A minibinder for an Alteromonas molybdenum cofactor guanylyltransferase

The binder covers a mostly helical patch of molybdenum cofactor guanylyltransferase from an unclassified Alteromonas, where nonpolar side chains lie among polar ones and stretches of exposed backbone. Nothing here was made or assayed, so every structure and binding effect is a prediction.

The target, possibly one domain of the enzyme, is: MKVGVVLNGGKSTRMGRDKAQLIKDGRSLLAHATSILQSCDLDKIVESGSVAGIQDTFQHKGPVGGIYSVIHALNMQPKDILLVVPNDMPALKEHTLNLLLQRCIESKQSTIFSQFYLPAAIYLDEQHLAFAATIKQHRGLPLKQLLNVAPLHQIDESSVNIHPNEFLNINTPQDWKSFS

The 69-residue starting binder is: SEEEIVFGAAAIDTKKRSYFLSGKLIKKGKEVEFFPLRVVNLTTGDVVDPEKVSEELIRRVEEVHRAAQ

Predicted structure:
Amino acid sequence: MKVGVVLNGGKSTRMGRDKAQLIKDGRSLLAHATSILQSCDLDKIVESGSVAGIQDTFQHKGPVGGIYSVIHALNMQPKDILLVVPNDMPALKEHTLNLLLQRCIESKQSTIFSQFYLPAAIYLDEQHLAFAATIKQHRGLPLKQLLNVAPLHQIDESSVNIHPNEFLNINTPQDWKSFS
Amino acid sequence: SEEEIVFGAAAIDTKKRSYFLSGKLIKKGKEVEFFPLRVVNLTTGDVVDPEKVSEELIRRVEEVHRAAQ
Repeated sequence: MKVGVVLNGGKSTRMGRDKAQLIKDGRSLLAHATSILQSCDLDKIVESGSVAGIQDTFQHKGPVGGIYSVIHALNMQPKDILLVVPNDMPALKEHTLNLLLQRCIESKQSTIFSQFYLPAAIYLDEQHLAFAATIKQHRGLPLKQLLNVAPLHQIDESSVNIHPNEFLNINTPQDWKSFS
Repeated sequence: SEEEIVFGAAAIDTKKRSYFLSGKLIKKGKEVEFFPLRVVNLTTGDVVDPEKVSEELIRRVEEVHRAAQ
């Protein structure tokens, strides 16, 4: 099973509640992230942080908590794939995600671009599942710790003609206006 | 009657550094032996060479498994 995940966690104080209402050309940041995932060969696309009925033990654990909530809710198994996209990279392109997914499938390893921990294609391993108990006992761990519990394939973006501006984050309404 | 499973747990060393260790756990009767294959420093996120893991940490992982029996 291949699942696309849009990270939609928490409020940013710089963005307040207005992040979901940021619109460019009739499309919110969330809608863009969802749209580029829809171009990928995925079985499901879900939004983390707003999925009802998620196991409470993963709530308030940041983006890693959102990922494990999806894994639990969908009963995901070893060799399943999560293609995880942040909702703050409006320049991220369909081709870039498709390449990431393709390299994950080919290598049978979690895959990232070498300078970035997001977007990420997570090739589920028993080590990722075993890491769930560690997440339950901590106040939230960075994504790097999760990704490194199993082999991690890194794509050198310069070798595949991927422009680094695709990974620019939008953190404020001012950033959004400047990006446009 | 040897049983091999994939196992992983967090453990803390004598210097209070926290790690996630995963690998193979071999059960021979009532004896349990853990062979780390992947180790992550939970503070830095860095991958640590499994061969440099202390015997203390290995015993801590074995204890975690036994406590879950």

The patch includes the target's helical residues Glu126, Gln127, Ala130, Phe131, Thr134, Gln137, Lys144, Gln145, Asn148 and Val149, and its loop residues His138, Leu141, Ala150 and Pro151. The binder meets it with several strands and a loop. Each mutant is built on the running best, initially the starting binder, and compared with it. All mutations are in the binder.

What does Leu42→Tyr do in the binder's loop? Computed binding goes down sharply. Leu42 packs against the target's Phe131, and its backbone hydrogen-bonds to Gln145. With tyrosine there is no reliable model of the complex, perhaps because a rigid, hydroxyl-tipped ring fits poorly where leucine sits.

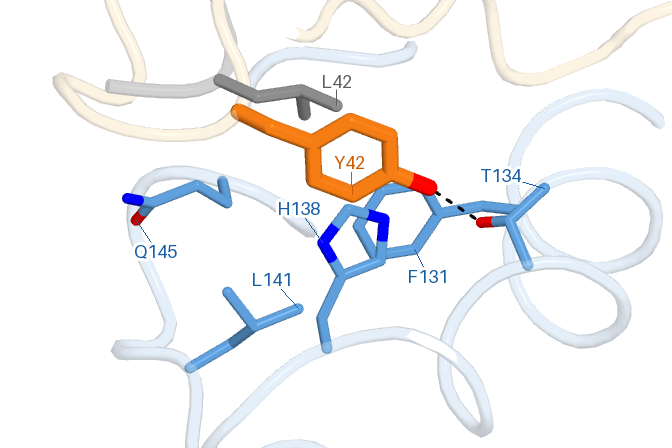
Leu42→Tyr near Phe131, Leu141 and Gln145, with the old side chain gray, the new one orange and target residues blue. Each close-up shows one of several predicted models, with close polar atoms joined by dashes; some don't hold up in repeat predictions, and the text doesn't count them.

How does Phe20→Leu + Ser22→Gly + Arg38→Lys + Asp46→Glu fare? Predicted affinity is much lower. On the second strand, Phe20 rests on the target's Ala130, Phe131 and Val149, and Ser22 on Gln127. On the fourth, Arg38 hydrogen-bonds to the backbone of Asn148 and Ala150, while Asp46 in the loop forms a salt bridge with Lys144. The mutant's placement is uncertain, and the loss cannot be divided among its mutations.

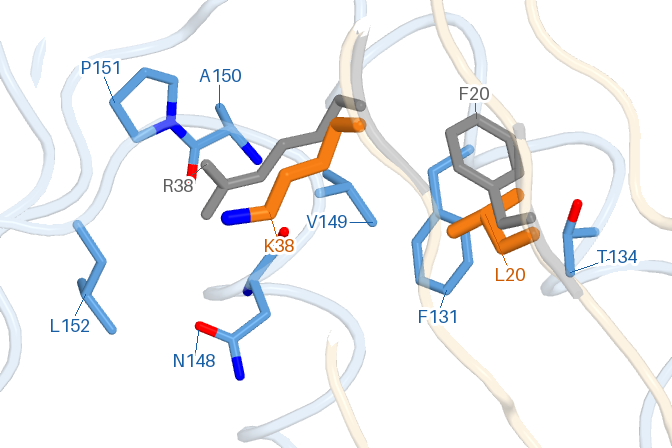
Phe20→Leu and Arg38→Lys, laid onto the earlier pose, near target Phe131, Asn148, Val149 and Ala150.

What follows from Thr44→Tyr in the loop? Computed binding drops steeply. Thr44 makes a backbone hydrogen bond to the target's Lys144. Tyrosine has the same backbone atoms, yet yields no dependable pose, so its bulk may disturb the way the loop sits.

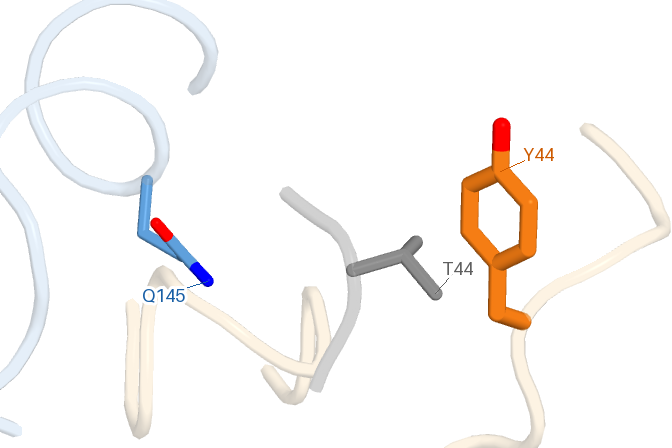
Thr44→Tyr, laid onto the earlier pose, beside target Gln145.

What about Leu42→Ile? Predicted affinity is lower. Isoleucine is as large and as nonpolar as leucine but branches closer to the backbone, and the packing on the target's Phe131 can no longer be modelled with confidence. Together with the tyrosine result, this suggests that the site reads shape as well as hydrophobicity.

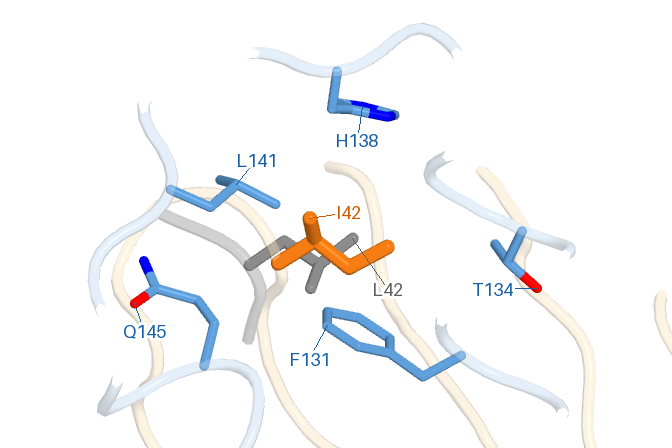
Leu42→Ile near target Phe131, Leu141 and Gln145.

Where does Ser18→Tyr + Leu42→Phe + Gly45→Tyr + Asp46→Leu lead? Computed binding goes far down. Ser18, on the second strand, only grazes the target's His138, but Gly45 makes a backbone hydrogen bond to Asn148. The mutant puts rings at both positions and at 42, and removes the charge that pairs with Lys144. No settled pose emerges to separate crowding from the lost salt bridge.

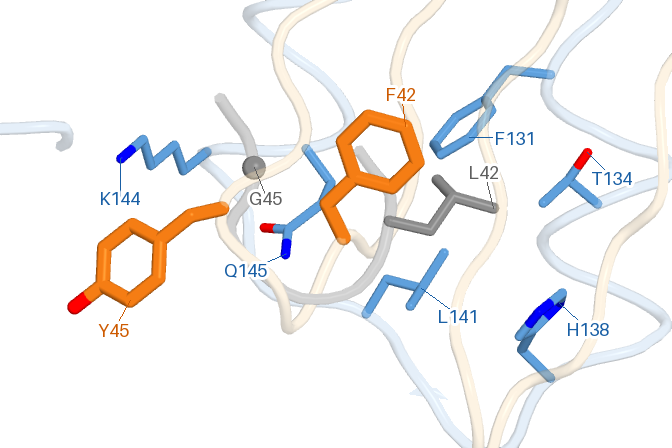
Leu42→Phe and Gly45→Tyr, laid onto the earlier pose, near target Phe131, Lys144 and Gln145.

What is the effect of Ser18→Thr + Phe20→Ala + Asn41→Asp + Thr43→Val? Predicted affinity is far lower, and the binding mode is unresolved. Ser18 and the fourth strand's Asn41 have only marginal contacts, with the target's His138 and Gln145 respectively, while Thr43 in the loop bonds to Gln145 through its backbone. Stripping the Phe20 ring from its nonpolar patch is a plausible cause, though it is not isolated here.

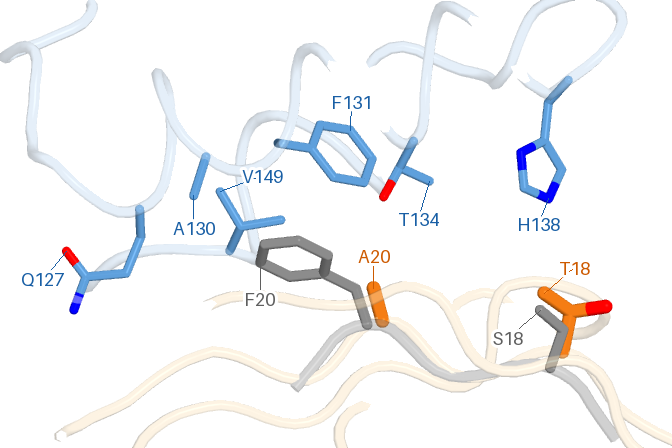
Phe20→Ala and Ser18→Thr, laid onto the earlier pose, near target Ala130, Phe131, His138 and Val149.

How does Gly8→Ala + Ala10→Leu + Leu42→Phe + Asp46→Ser compare? Computed binding falls a long way. Gly8 and Ala10, on the first strand, brush the target's Ala130 and Thr134, and both grow larger. Leu42 again becomes aromatic, and serine cannot supply a charge for Lys144. With no trustworthy pose, any of these could be responsible.

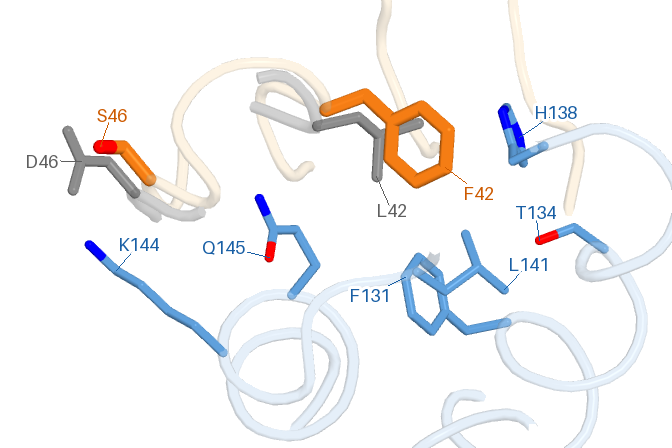
Leu42→Phe and Asp46→Ser near target Phe131, Leu141 and Lys144.

What happens with Gly45→Arg? Predicted affinity is sharply lower. The backbone bond from Gly45 to the target's Asn148 gives way to an ill-defined complex. Glycine needs little room and permits unusual backbone angles, either of which this loop may require. Arginine also brings positive charge near the target's Lys144.

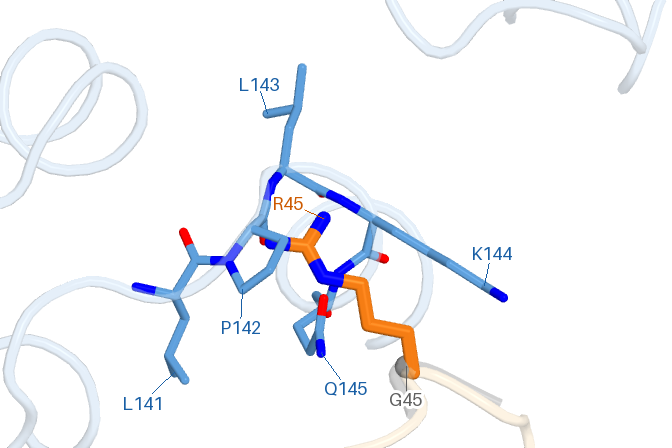
Gly45→Arg, laid onto the earlier pose, near target Leu141, Lys144 and Gln145.

What comes of Gly8→Trp + Val40→Gln + Leu42→Thr + Asp46→Gln? Computed binding goes down heavily. Val40, on the fourth strand, lies against the target's Gln145, Asn148 and Val149. Making it and Leu42 polar probably weakens the packing, but the mutant also adds a large ring near Ala130 and loses the charge facing Lys144. Its pose is too doubtful to say which matters most.

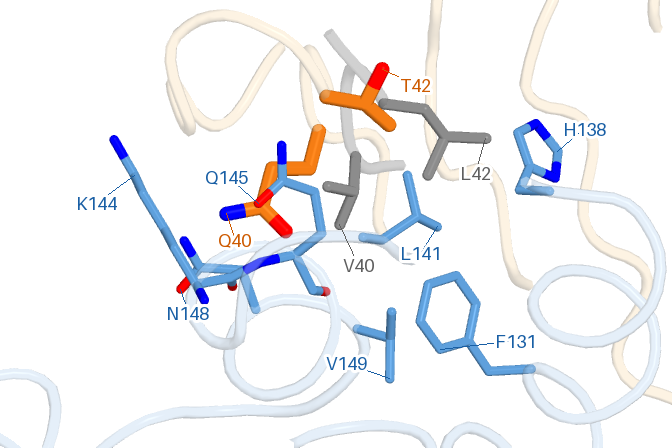
Leu42→Thr and Val40→Gln, laid onto the earlier pose, near target Phe131, Gln145, Asn148 and Val149.

What does Arg38→Lys do alone? Predicted affinity is much lower, with no secure placement on the target. Besides bonding to the backbone of Asn148 and Ala150, Arg38 packs on Val149 and Ala150. Lysine keeps the positive charge but lacks the flat guanidinium group, which can donate hydrogen bonds in several directions. That geometry appears to matter.

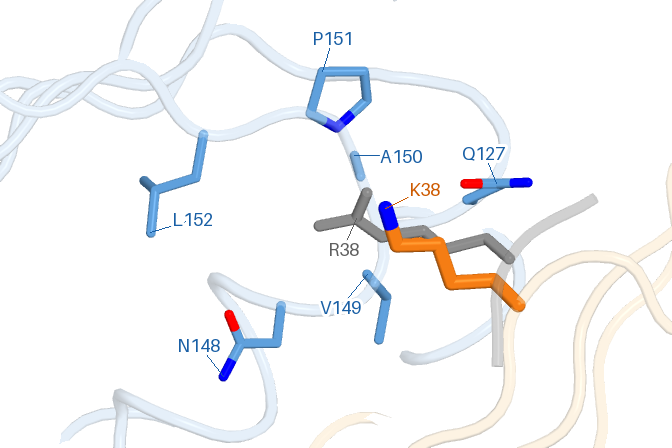
Arg38→Lys near target Asn148, Val149 and Ala150.

What is the result of Ala11→Gly on the first strand? Computed binding goes up, and this mutant becomes the running best. Neither residue makes a lasting contact with the target, so the contacts do not explain the gain.

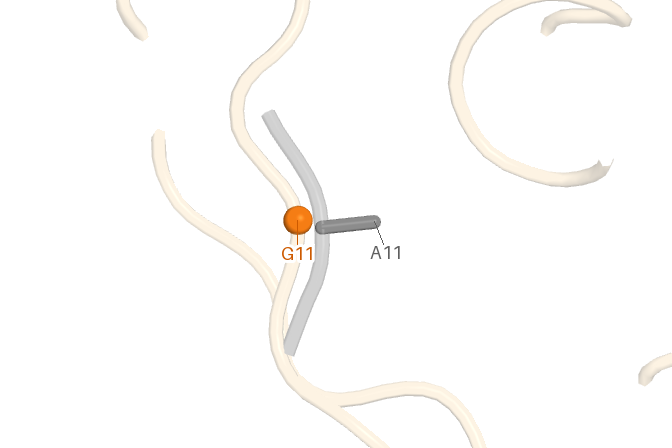
Ala11→Gly, with no target residue close enough to be drawn.

How does Thr43→Leu fare in the loop? Predicted affinity is higher, and Leu43 is carried forward with Gly11. The backbone hydrogen bond to the target's Gln145 dwindles to a light touch, but the binder's Phe7, on the first strand, now packs on Glu126, Gln127 and Ala130. The benefit may be indirect, a change in seating that brings the ring against the target's helix.

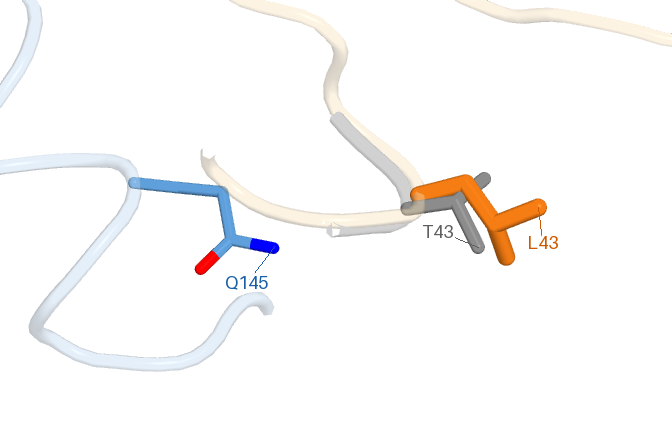
Thr43→Leu beside target Gln145.

What follows from Asp13→Lys + Glu33→Arg + Asn41→Asp + Thr44→Ser? Computed binding goes up, and all four mutations join the running best. On the first strand, Asp13 hydrogen-bonds to the target's His138. The longer Lys13 packs on that ring and bonds to the backbone of Gln137, while the binder's Ser18 gains a hydrogen bond to His138.

Position 33, on the fourth strand, has no stable target contact either way. Asp41 skims Gln145 as asparagine does, and the small Ser44 keeps the backbone bond to Lys144. The new arrangement around His138 could explain the gain, but no single mutation can take the credit.

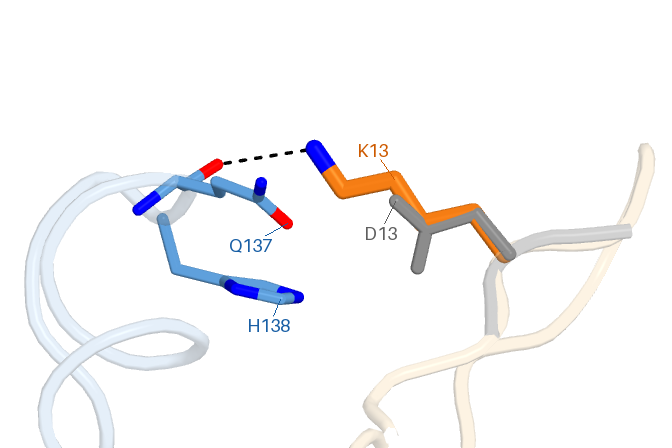
Asp13→Lys beside target Gln137 and His138.

What about Phe20→Tyr? Predicted affinity is lower, so Phe20 stays. Tyrosine still packs on the target's Phe131 and Val149, exchanges Ala130 for Thr134, and hydrogen-bonds to the backbone of Gln127. The binder's Ser22 also gains a bond to Gln127, and the Gly11 backbone one to Thr134. The added bonds do not explain a decline. Possibly burying a hydroxyl and shifting the ring costs more than they return.

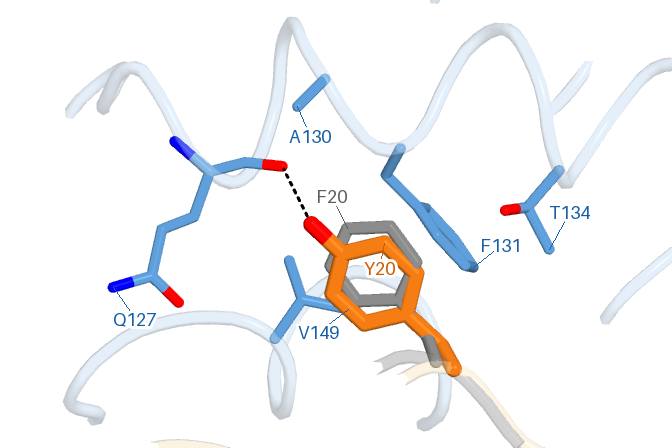
Phe20→Tyr near target Gln127, Ala130, Phe131, Thr134 and Val149.

How does Phe7→Asn + Lys13→Asn + Arg38→Asn + Leu42→Gly compare? Computed binding drops greatly, and no firm pose remains. Short polar side chains replace the ring on the target's Ala130 and the long side chains reaching Gln137 and Asn148. Glycine removes the leucine that by now packs on Phe131, Leu141 and Gln145. These losses cannot be weighed separately.

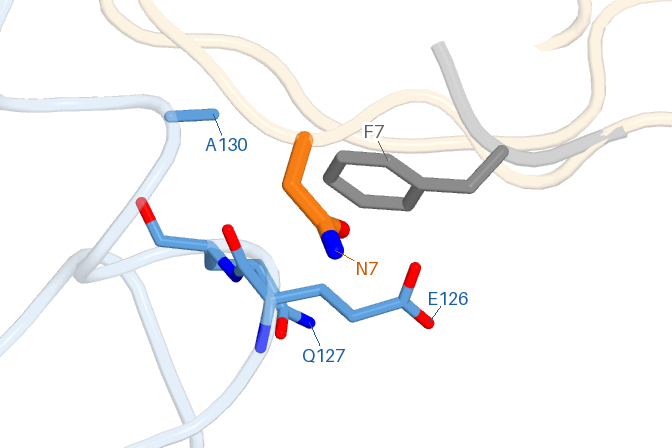
Phe7→Asn, laid onto the earlier pose, near target Glu126, Gln127 and Ala130.

Where does Ala9→Tyr + Arg38→Glu + Val40→Leu + Leu43→Ala lead? Predicted affinity is far lower. Ala9, on the first strand, and Leu43 make only glancing contact with the target's Ala130 and Gln145 respectively. The mutant adds bulk at 9, enlarges Val40 against Asn148 and Val149, trims 43 and reverses the charge at 38. It cannot be placed reliably, and the cause is open.

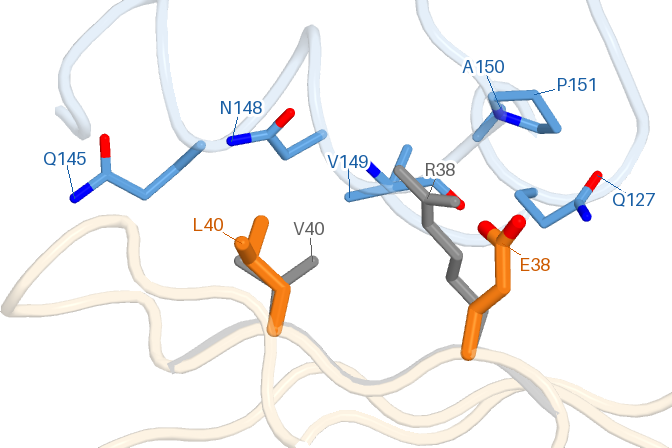
Arg38→Glu and Val40→Leu, laid onto the earlier pose, near target Gln145, Asn148, Val149 and Ala150.

What does Arg38→Glu do by itself? Computed binding goes down steeply, again without a dependable pose, so this mutation could account for the previous result. A carboxylate cannot donate hydrogen bonds to the backbone carbonyls of the target's Asn148 and Ala150. Since lysine is also costly, the site seems to need arginine's shape and donors together.

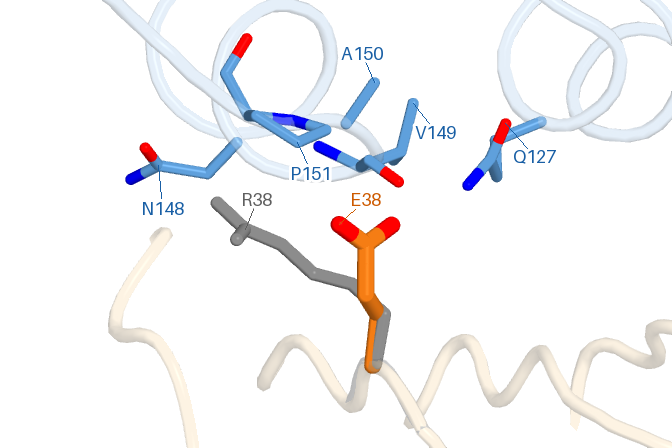
Arg38→Glu, laid onto the earlier pose, near target Asn148, Val149 and Ala150.

What is the effect of Phe20→Leu alone? Predicted affinity is much lower, and the pose is uncertain. Leucine is nonpolar but probably cannot cover the target's Ala130, Phe131 and Val149 as a flat ring does. Tyrosine's smaller penalty fits a preference for an aromatic ring without a polar tip.

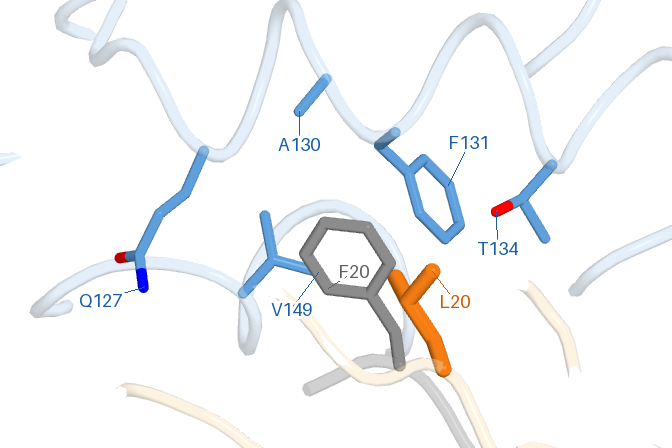
Phe20→Leu near target Ala130, Phe131 and Val149.

The best design overall carries Ala11→Gly + Asp13→Lys + Glu33→Arg + Asn41→Asp + Thr43→Leu + Thr44→Ser. Its predicted affinity is far higher than the starting binder's, and its interface is modelled with confidence.

Its sequence is: SEEEIVFGAAGIKTKKRSYFLSGKLIKKGKEVRFFPLRVVDLLSGDVVDPEKVSEELIRRVEEVHRAAQ

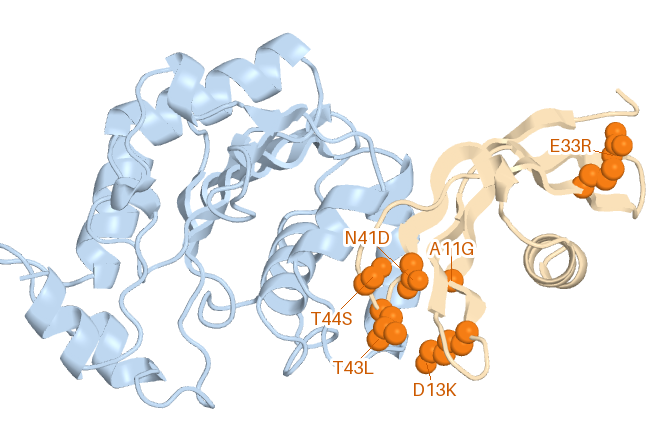
The whole final complex, with the target pale blue, the binder pale orange and side chains that differ from the start as orange spheres.

For this target, the predictions favor closely fitted nonpolar side chains beside hydrogen bonds to exposed backbone. The binder does best with phenylalanine at 20 against the target's Ala130, Phe131 and Val149, leucine at 42 against Phe131 and Leu141, and arginine at 38 reaching the backbone of Asn148 and Ala150. In the loop, they favor leucine at 43, a small residue at 44 and glycine at 45, with the backbones of 42, 44 and 45 bonding to Gln145, Lys144 and Asn148. Glycine at 11 helps for reasons that are unclear.

The best model also has Phe7 on the helix around Gln127, Lys13 and Ser18 at His138, Val40 and Val47 against Asn148, and Asp46 paired with Lys144, although none of these is tested alone. The predictions argue against bulky side chains at 44 and 45, and against even close substitutes at 20, 38 and 42.